Designing a nanobody against a DUF6973 domain-containing protein

The target is a DUF6973 domain-containing protein from Profundicola chukchiensis.

Target sequence: MLFLLFSRPHLIPFIAFATLETMHISDKKFDDHSLDTKSNAYKHALWNILIAYHIQLFYRTPQEALNRTKRITDMHEECFKNKPEAEAMDLANNEIGRDIYLKAYEEFNRKPKKKILLQHLSAEQDSFIYLED

Starting nanobody, numbered sequentially rather than by an antibody scheme: QVQLQESGGGLVQAGGSLRLSCAASGTTFSDYNLGWYRQAPGKERELVAGIFGRSVEVYADSVKSRFTISRDNAKNTVYLQMNSLKPEDTAVYYCAAGDYTKVEFRYWGQGTQVTVSS

Here is the predicted structure of the unmutated complex.
Amino acid sequence: MLFLLFSRPHLIPFIAFATLETMHISDKKFDDHSLDTKSNAYKHALWNILIAYHIQLFYRTPQEALNRTKRITDMHEECFKNKPEAEAMDLANNEIGRDIYLKAYEEFNRKPKKKILLQHLSAEQDSFIYLED
Amino acid sequence: QVQLQESGGGLVQAGGSLRLSCAASGTTFSDYNLGWYRQAPGKERELVAGIFGRSVEVYADSVKSRFTISRDNAKNTVYLQMNSLKPEDTAVYYCAAGDYTKVEFRYWGQGTQVTVSS
């Protein structure tokens, strides 16, 4: 984490904004249930979408933005590592978010509008991975 | 009805290698999260390696860099390649499969014994 932040400090404000935006959107969608597994899965997918969306301006291709996004969110999972099952859940939902961004980018052959990304995210909710209560 | 059958277990000297296989019938693995668990005497069953979602691989810290999980969708088989085996890896190894949307596994094999001698 520290090395990544030192090598590319210009990304920090965009990642921070994407993180705050993720929390805001998720809290509105799930009201006061931000800690349940469904809310957590949505947050992880959305977080990856919004990071990629906001840092895309620094990269020519969606693959470059998504590779950077993956390094950022993988590092977060390492720092807050849980049992292997919980780690798998979070990493898989992170991957779903990145796949949504890529699919939308390829569909329109340009940086997708945020509204379109949120629509795709809602359509993919049945694909999220949850811990059974 | 999903049925899982492990093979490839046995006795091996420390430092050696084994490849476990798990064949499925009654479904296709491409729609499932897959895992290998192990249970040593007197210990709880633990996840050794798993494939979740499209490409997420998770490993127990004790086996990282030594074990590799993989699947062959054409053969409907999941593998566990175990290298640099240690006596501590001695356990019954179980193949598991579960609903794509769940971390927990619903279907389990009967288990195969792996014994690593010093």

All structures, and the effect of every replacement, come from computational prediction rather than measurement.

Is predicted binding tighter or looser after G53R in the binder? Tighter. The glycine, in CDR2, only grazes target E95 and I129. Arginine lies against target A92 and I96 and forms salt bridges with E95 and D99. Pairing a positive charge with this acidic helix appears to outweigh the loss of a salt bridge elsewhere, between binder K102 and target E132. The variant becomes the reference, the best design so far, on which new replacements are made.

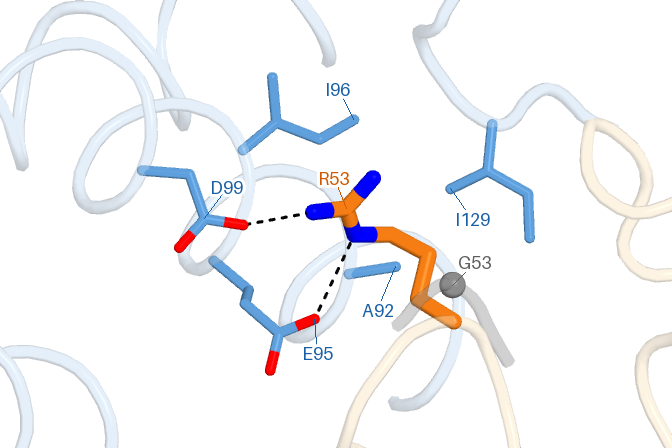
G53R is shown near target A92, E95, I96 and D99, with the old side chain gray, the new one orange and target residues blue. Dashes in these pictures mark polar contacts in a single prediction; the text counts only contacts that most of the models share.

With Y59F, does the binder become less sticky toward the target? No, it is predicted to be about equally sticky. This CDR2 tyrosine makes only glancing contact with target P84 and E87, and phenylalanine still brushes P84. The hydroxyl seems to contribute little, and the reference keeps Y59.

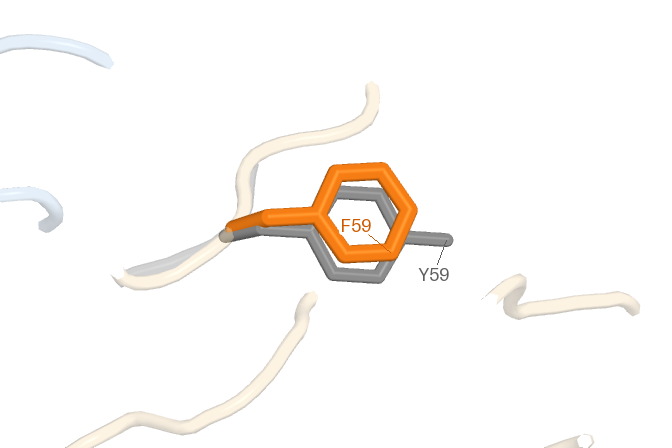
Y59F is shown with no target residue near enough to be drawn.

What happens to binding when the binder carries K102Y? It is predicted to deteriorate sharply. In the reference, this CDR3 lysine only skims target I129 and Y130, whereas tyrosine rests against Y130, L131 and E132. Over in CDR2, however, binder R53 trades its salt bridges with target E95 and D99 for a hydrogen bond to the backbone of S127, and binder V56 loses contact with E95. The local gain may come at the cost of the grip on the helix. The variant is set aside.

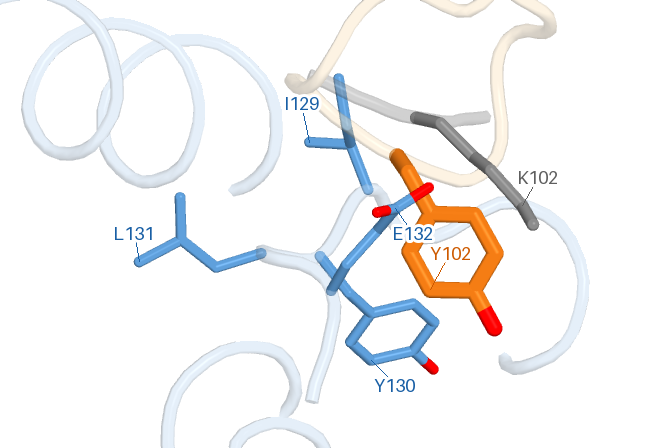
K102Y is shown beside target I129, Y130, L131 and E132.

Would you expect N33G/V56I to loosen the binder's hold? Yes, the modelled hold loosens. Binder N33, in CDR1, lightly touches target I129, while glycine makes no lasting contact. In CDR2, isoleucine keeps the valine's contacts with target L91 and A92 but not with E95. Binder S55 also loses its side-chain hydrogen bond to E95, and binder R53 leaves target I96. The larger side chain may disturb the seating of CDR2, but neither replacement is tested alone. Both are dropped.

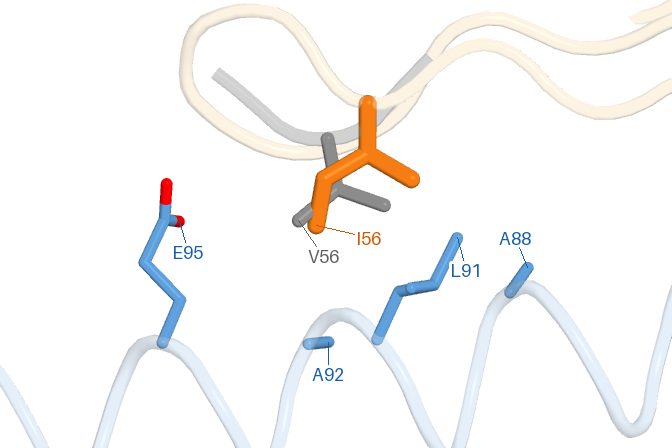
V56I is shown with target A88, L91, A92 and E95.

How is predicted binding affected by T101S? It isn't, really. This CDR3 threonine sits loosely alongside target residues D126 to Y130, and serine remains in faint contact with F128 to Y130. The threonine's methyl group apparently matters little in this setting, and the reference stays as it is.

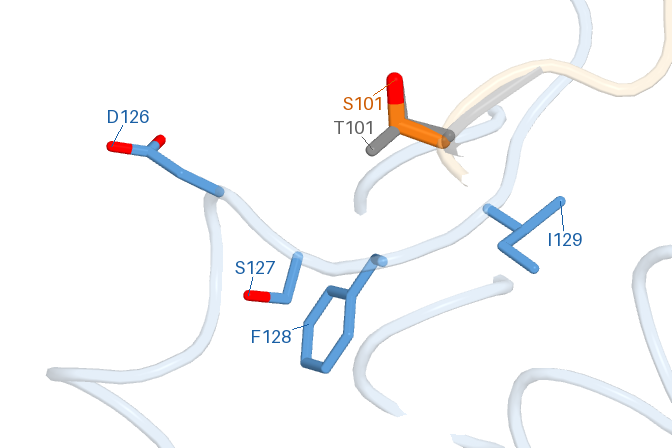
T101S is shown near target D126, S127, F128 and I129.

Does E104M compromise recognition of the target? No, predicted recognition is essentially unaffected. Binder E104, in CDR3, lies against target E132, bringing negative charges close together. Methionine removes that pairing and leans on target E85 and L131 instead. The exchange looks chemically attractive, yet it brings no clear gain, so E104 stays.

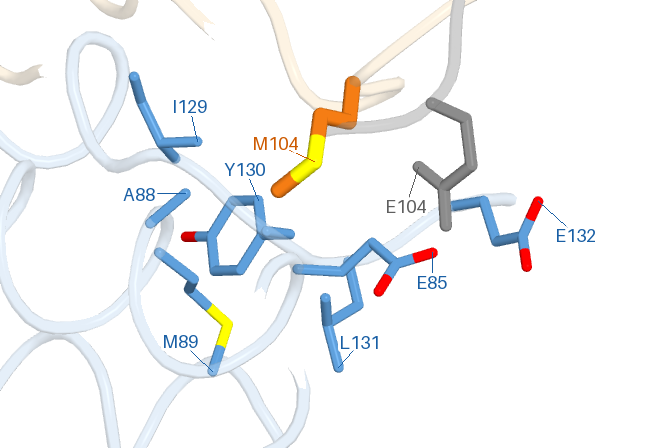
E104M is shown among target residues including E85, M89, L131 and E132.

Tighter or looser binding after K102Y/E104M? Much looser, by prediction. These CDR3 replacements remove a lysine that brushes target I129 and Y130 and a glutamate that meets target E132. The variant cannot be placed reliably on the target, so there are no new contacts to interpret. K102Y already fares badly alone, and methionine does not rescue it. The reference still carries only G53R.

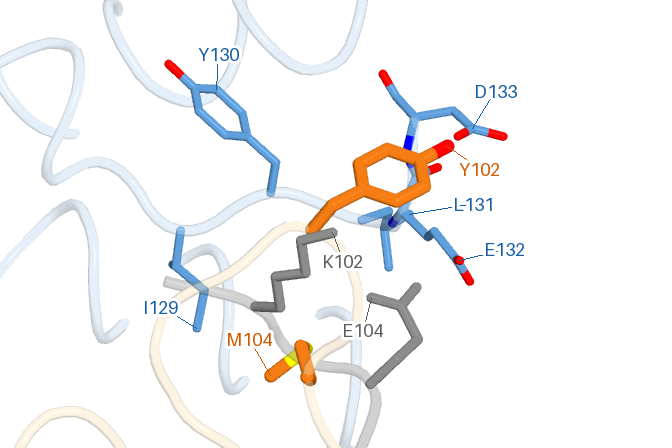
K102Y/E104M is laid onto the earlier design's pose, beside target residues I129 to D133.

With Y100R/K102Y, does the binder become less sticky? No, it is predicted to become stickier. At CDR3 position 100, arginine only grazes target I129, as tyrosine does before it. Y102, unlike the lysine, settles against target Y130, E132 and D133, and binder V103 and E104 gain backbone hydrogen bonds with target L131. Binder K64 adds a salt bridge to target E78, while binder R53 gives up target A92 but keeps its salt bridges.

Since K102Y alone does so poorly, Y100R makes the difference in this pairing, though its own contacts do not show how. It may alter the shape of the loop or suit the acidic surface nearby. Both replacements join the reference.

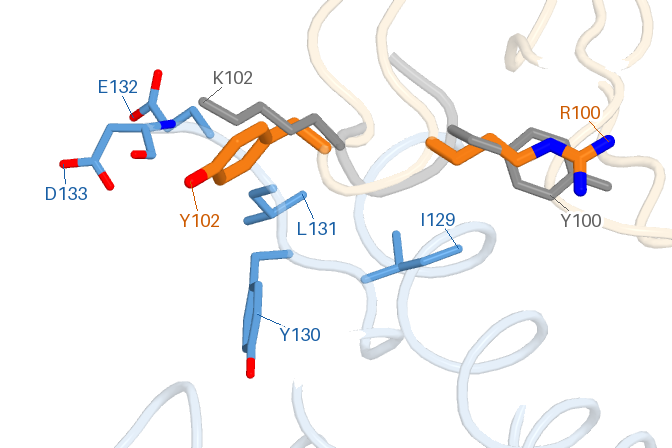
Y100R/K102Y is shown with target I129, Y130, L131, E132 and D133.

What happens to binding when this new reference carries E104M? The prediction is a steep decline. E104 now shares a backbone hydrogen bond with target L131 as well as touching E132, whereas methionine finds no steady contact. Binder V103 also loses its bond to L131, Y102 leaves target D133, and K64 parts from target E78. A replacement that was harmless earlier seems costly once there is closer backbone pairing to disrupt. It is not kept.

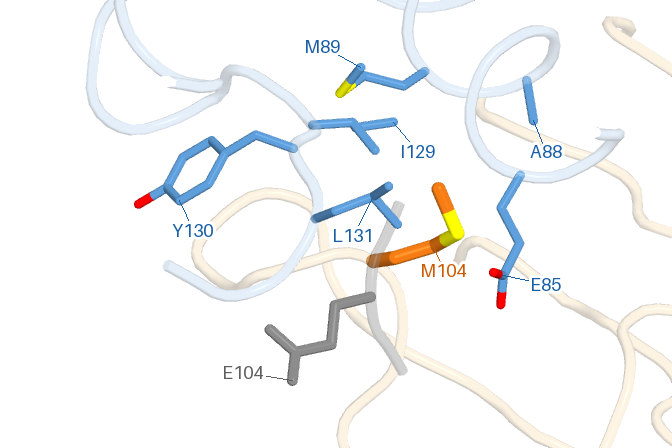
E104M is shown near target E85, M89, Y130 and L131, with the old binder laid onto the new pose.

Would you expect V58F to loosen the hold on the target? Yes, the computed hold loosens greatly. Valine and phenylalanine at this CDR2 position both sit against target P84, E87 and A88. Binder Y37 gains a hydrogen bond to target E85, but binder R53 and R54 stop nestling against target E95, and R54 loses its backbone hydrogen bond there. The bulky ring probably shifts CDR2 along a surface that valine already fits. V58 is retained.

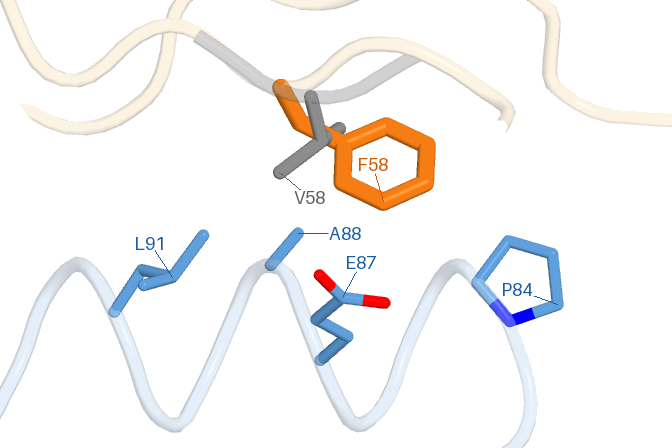
V58F is shown beside target P84, E87, A88 and L91.

How is binding affected by V103T? Negatively, according to the prediction. This CDR3 valine rests on target E85, M89 and L131, and its backbone bonds with those of Y130 and L131. Threonine touches M89 and I129 and keeps only the Y130 bond. The bond from binder E104 to L131 and the salt bridge from binder K64 to target E78 also go. Threonine is close to valine in shape, so its polar hydroxyl is the likely problem beside methionine and leucine. The reference keeps V103.

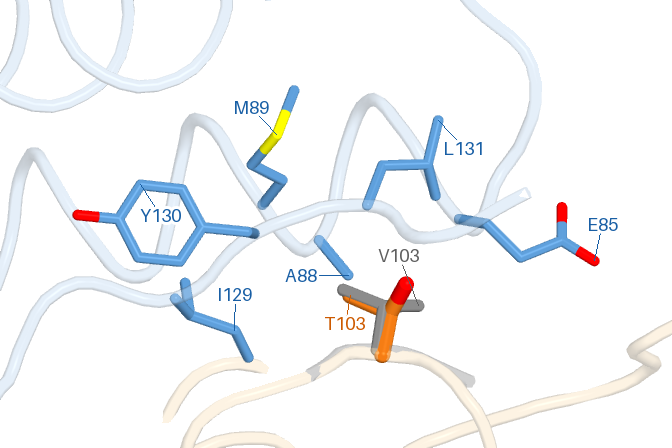
V103T is shown among target residues including E85, M89, I129 and L131.

Does T101S, made in the current reference, compromise recognition? No, predicted recognition improves. Threonine and serine make the same backbone hydrogen bond with target Y130, so the contacts do not explain the gain. Perhaps an unbranched side chain helps once CDR3 pairs closely with the target loop, which would fit its lack of effect when this position was only loosely engaged. T101S is carried forward with G53R/Y100R/K102Y.

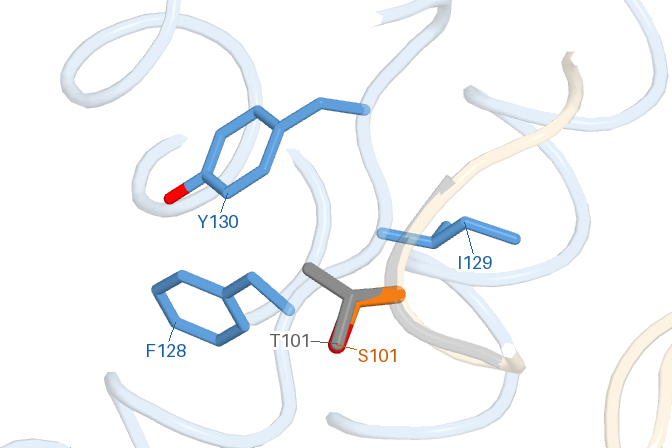
T101S is shown next to target F128, I129 and Y130.

Is binding tighter or looser after N33M/R100I? It is predicted to be far looser. In the reference, N33 of CDR1 has no stable contact with the target, and R100 of CDR3 only skims target I129. The variant yields no trustworthy binding arrangement. Losing the arginine that makes Y102 workable is a plausible cause, but the methionine could also contribute. Neither replacement is adopted.

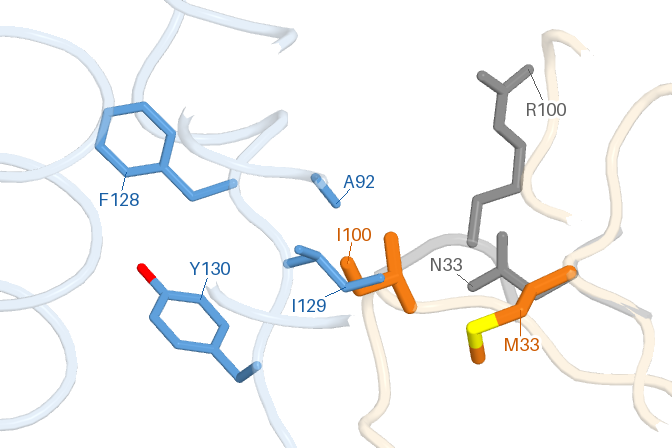
N33M/R100I is laid onto the earlier design's pose, near target A92, F128, I129 and Y130.

What happens to binding when E104M is made with S101 in place? Modelled binding deteriorates severely. The glutamate's backbone bond with target L131 and its contact with E132 give way to a faint touch on L131. Binder V103 loses its own bond to L131, along with its contact with target A88. Methionine has the same backbone atoms as glutamate, so the side chain presumably influences whether they line up with the target. E104 remains.

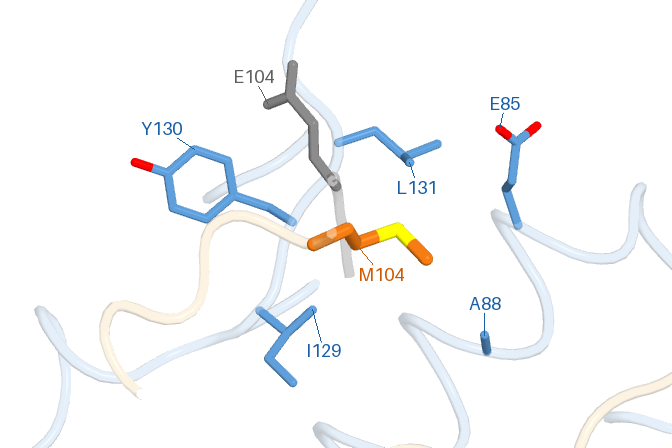
E104M is shown near target E85, A88, Y130 and L131, with the old binder laid onto the new pose.

Would you expect R53K to loosen the binder's hold? Yes, the predicted hold is much weaker. Arginine lies along target E95 and I96 and forms salt bridges with E95 and D99. Lysine turns instead to target S127, hydrogen bonding to its backbone. Binder R54 and S55 lose their backbone bonds to E95, and new contacts, such as R54 with target I96, do not compensate. Positive charge alone seems insufficient, and arginine's reach and broad guanidinium group may be what holds CDR2 on the helix. R53 stays.

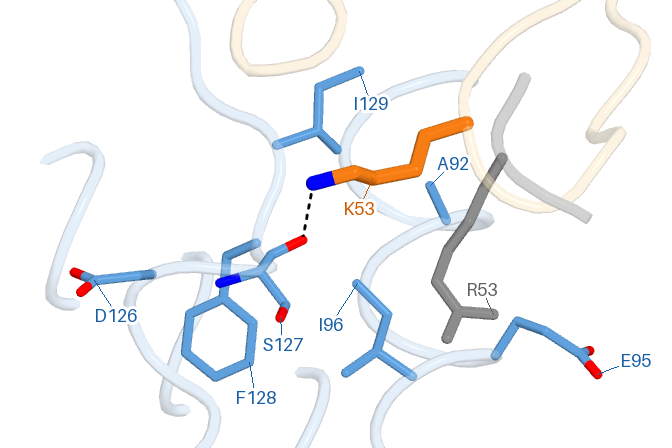
R53K is shown with target residues including A92, E95, I96 and S127.

How is binding affected by S55Y/V103D? Very negatively, the prediction suggests. In the reference, S55 of CDR2 hydrogen bonds to target E95 through both backbone and side chain, while V103 of CDR3 nestles among target E85, A88, M89 and L131. No dependable placement emerges for the variant. Tyrosine may be too large for the serine's place, and aspartate would bring negative charge to a mostly nonpolar patch beside E85, but their effects cannot be separated. Both are discarded.

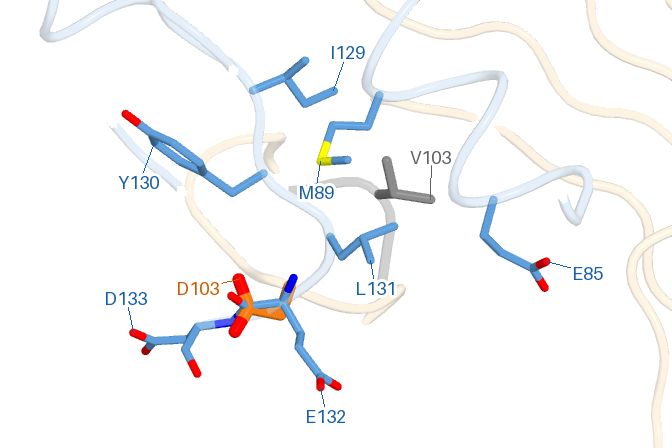
V103D is laid onto the earlier design's pose, near target E85, M89 and I129 to D133.

Does F52L/S55N compromise recognition of the target? Yes, predicted recognition suffers badly. Both replacements fall in CDR2, removing the aromatic ring that rests on target A88 and the hydroxyl that bonds to target E95. The variant's position on the target is too uncertain for its contacts to be read, and this pair alone cannot show which replacement matters. The reference is unchanged.

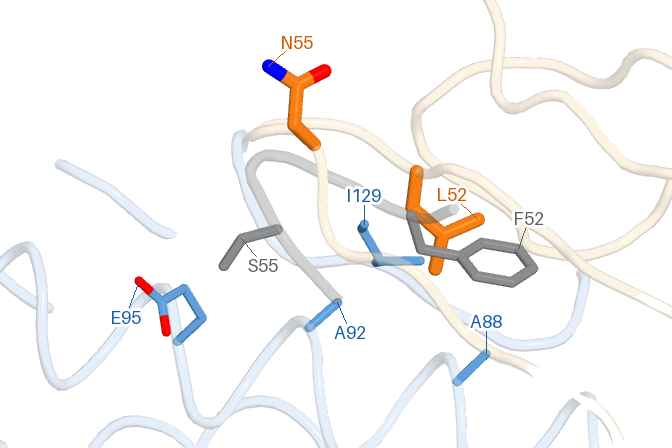
F52L/S55N is shown with target A88, A92, E95 and I129.

Tighter or looser binding after S55N alone? Far looser, as modelled. Serine's hydrogen bonds to target E95 disappear, and asparagine makes no lasting contact. Binder R53 shifts from target E95 and I96 to S127, while binder R54 moves against I96. Asparagine can form hydrogen bonds too, but it probably lacks the compact geometry needed here. S55N is thus enough for a large loss, which leaves the effect of F52L unknown. S55 is kept.

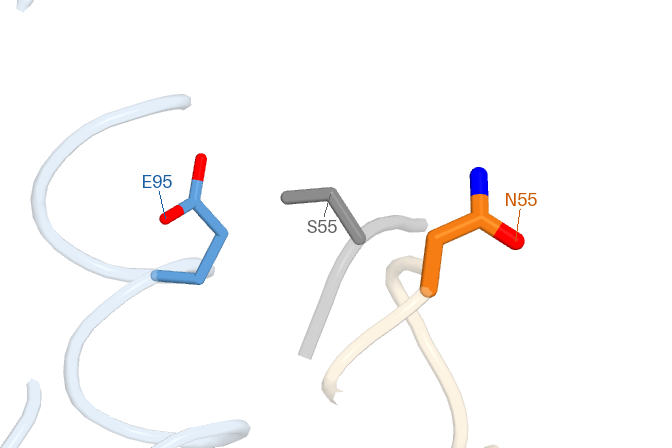
S55N is shown beside target E95.

The best design overall carries G53R/Y100R/T101S/K102Y. It is predicted to bind far better than the starting nanobody, and its interface is modelled with confidence.

Final sequence: QVQLQESGGGLVQAGGSLRLSCAASGTTFSDYNLGWYRQAPGKERELVAGIFRRSVEVYADSVKSRFTISRDNAKNTVYLQMNSLKPEDTAVYYCAAGDRSYVEFRYWGQGTQVTVSS

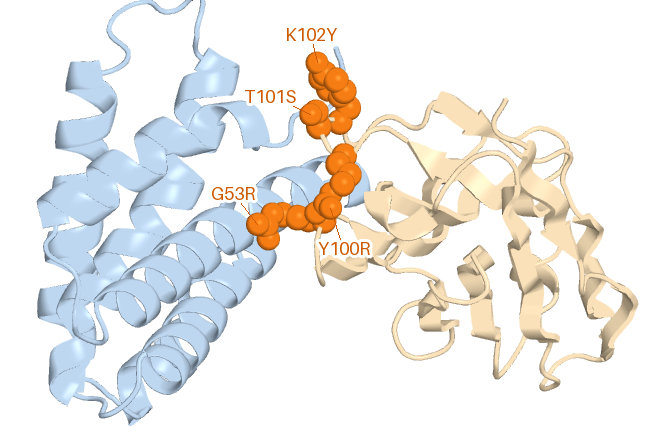
The whole final complex is shown with the target pale blue, the binder pale orange and the side chains that differ from the start as orange spheres.

The predictions favor a binder that holds the target's helical surface and its loop around Y130 at the same time. Facing target E95 and D99, they favor arginine at binder position 53, alongside the existing R54, and a small hydrogen-bonding serine at 55. Binder L47, F52, V56 and V58 supply nonpolar contact from target P84 to A92, with compact valine preferred over phenylalanine at 58.

Along the target loop, they favor backbone pairing between CDR3 and target Y130 and L131. The preferred combination is serine at binder position 101, tyrosine at 102 accompanied by arginine at 100, nonpolar valine at 103, and glutamate at 104 despite its closeness to target E132.

They argue against lysine at 53, asparagine at 55, a bulky ring at 58, a polar side chain at 103, Y102 without R100, and methionine at 104 once the backbone pairing with L131 has formed. Above all, they disfavor new contacts that come at the expense of the bonds to target E95 or the backbone of target L131.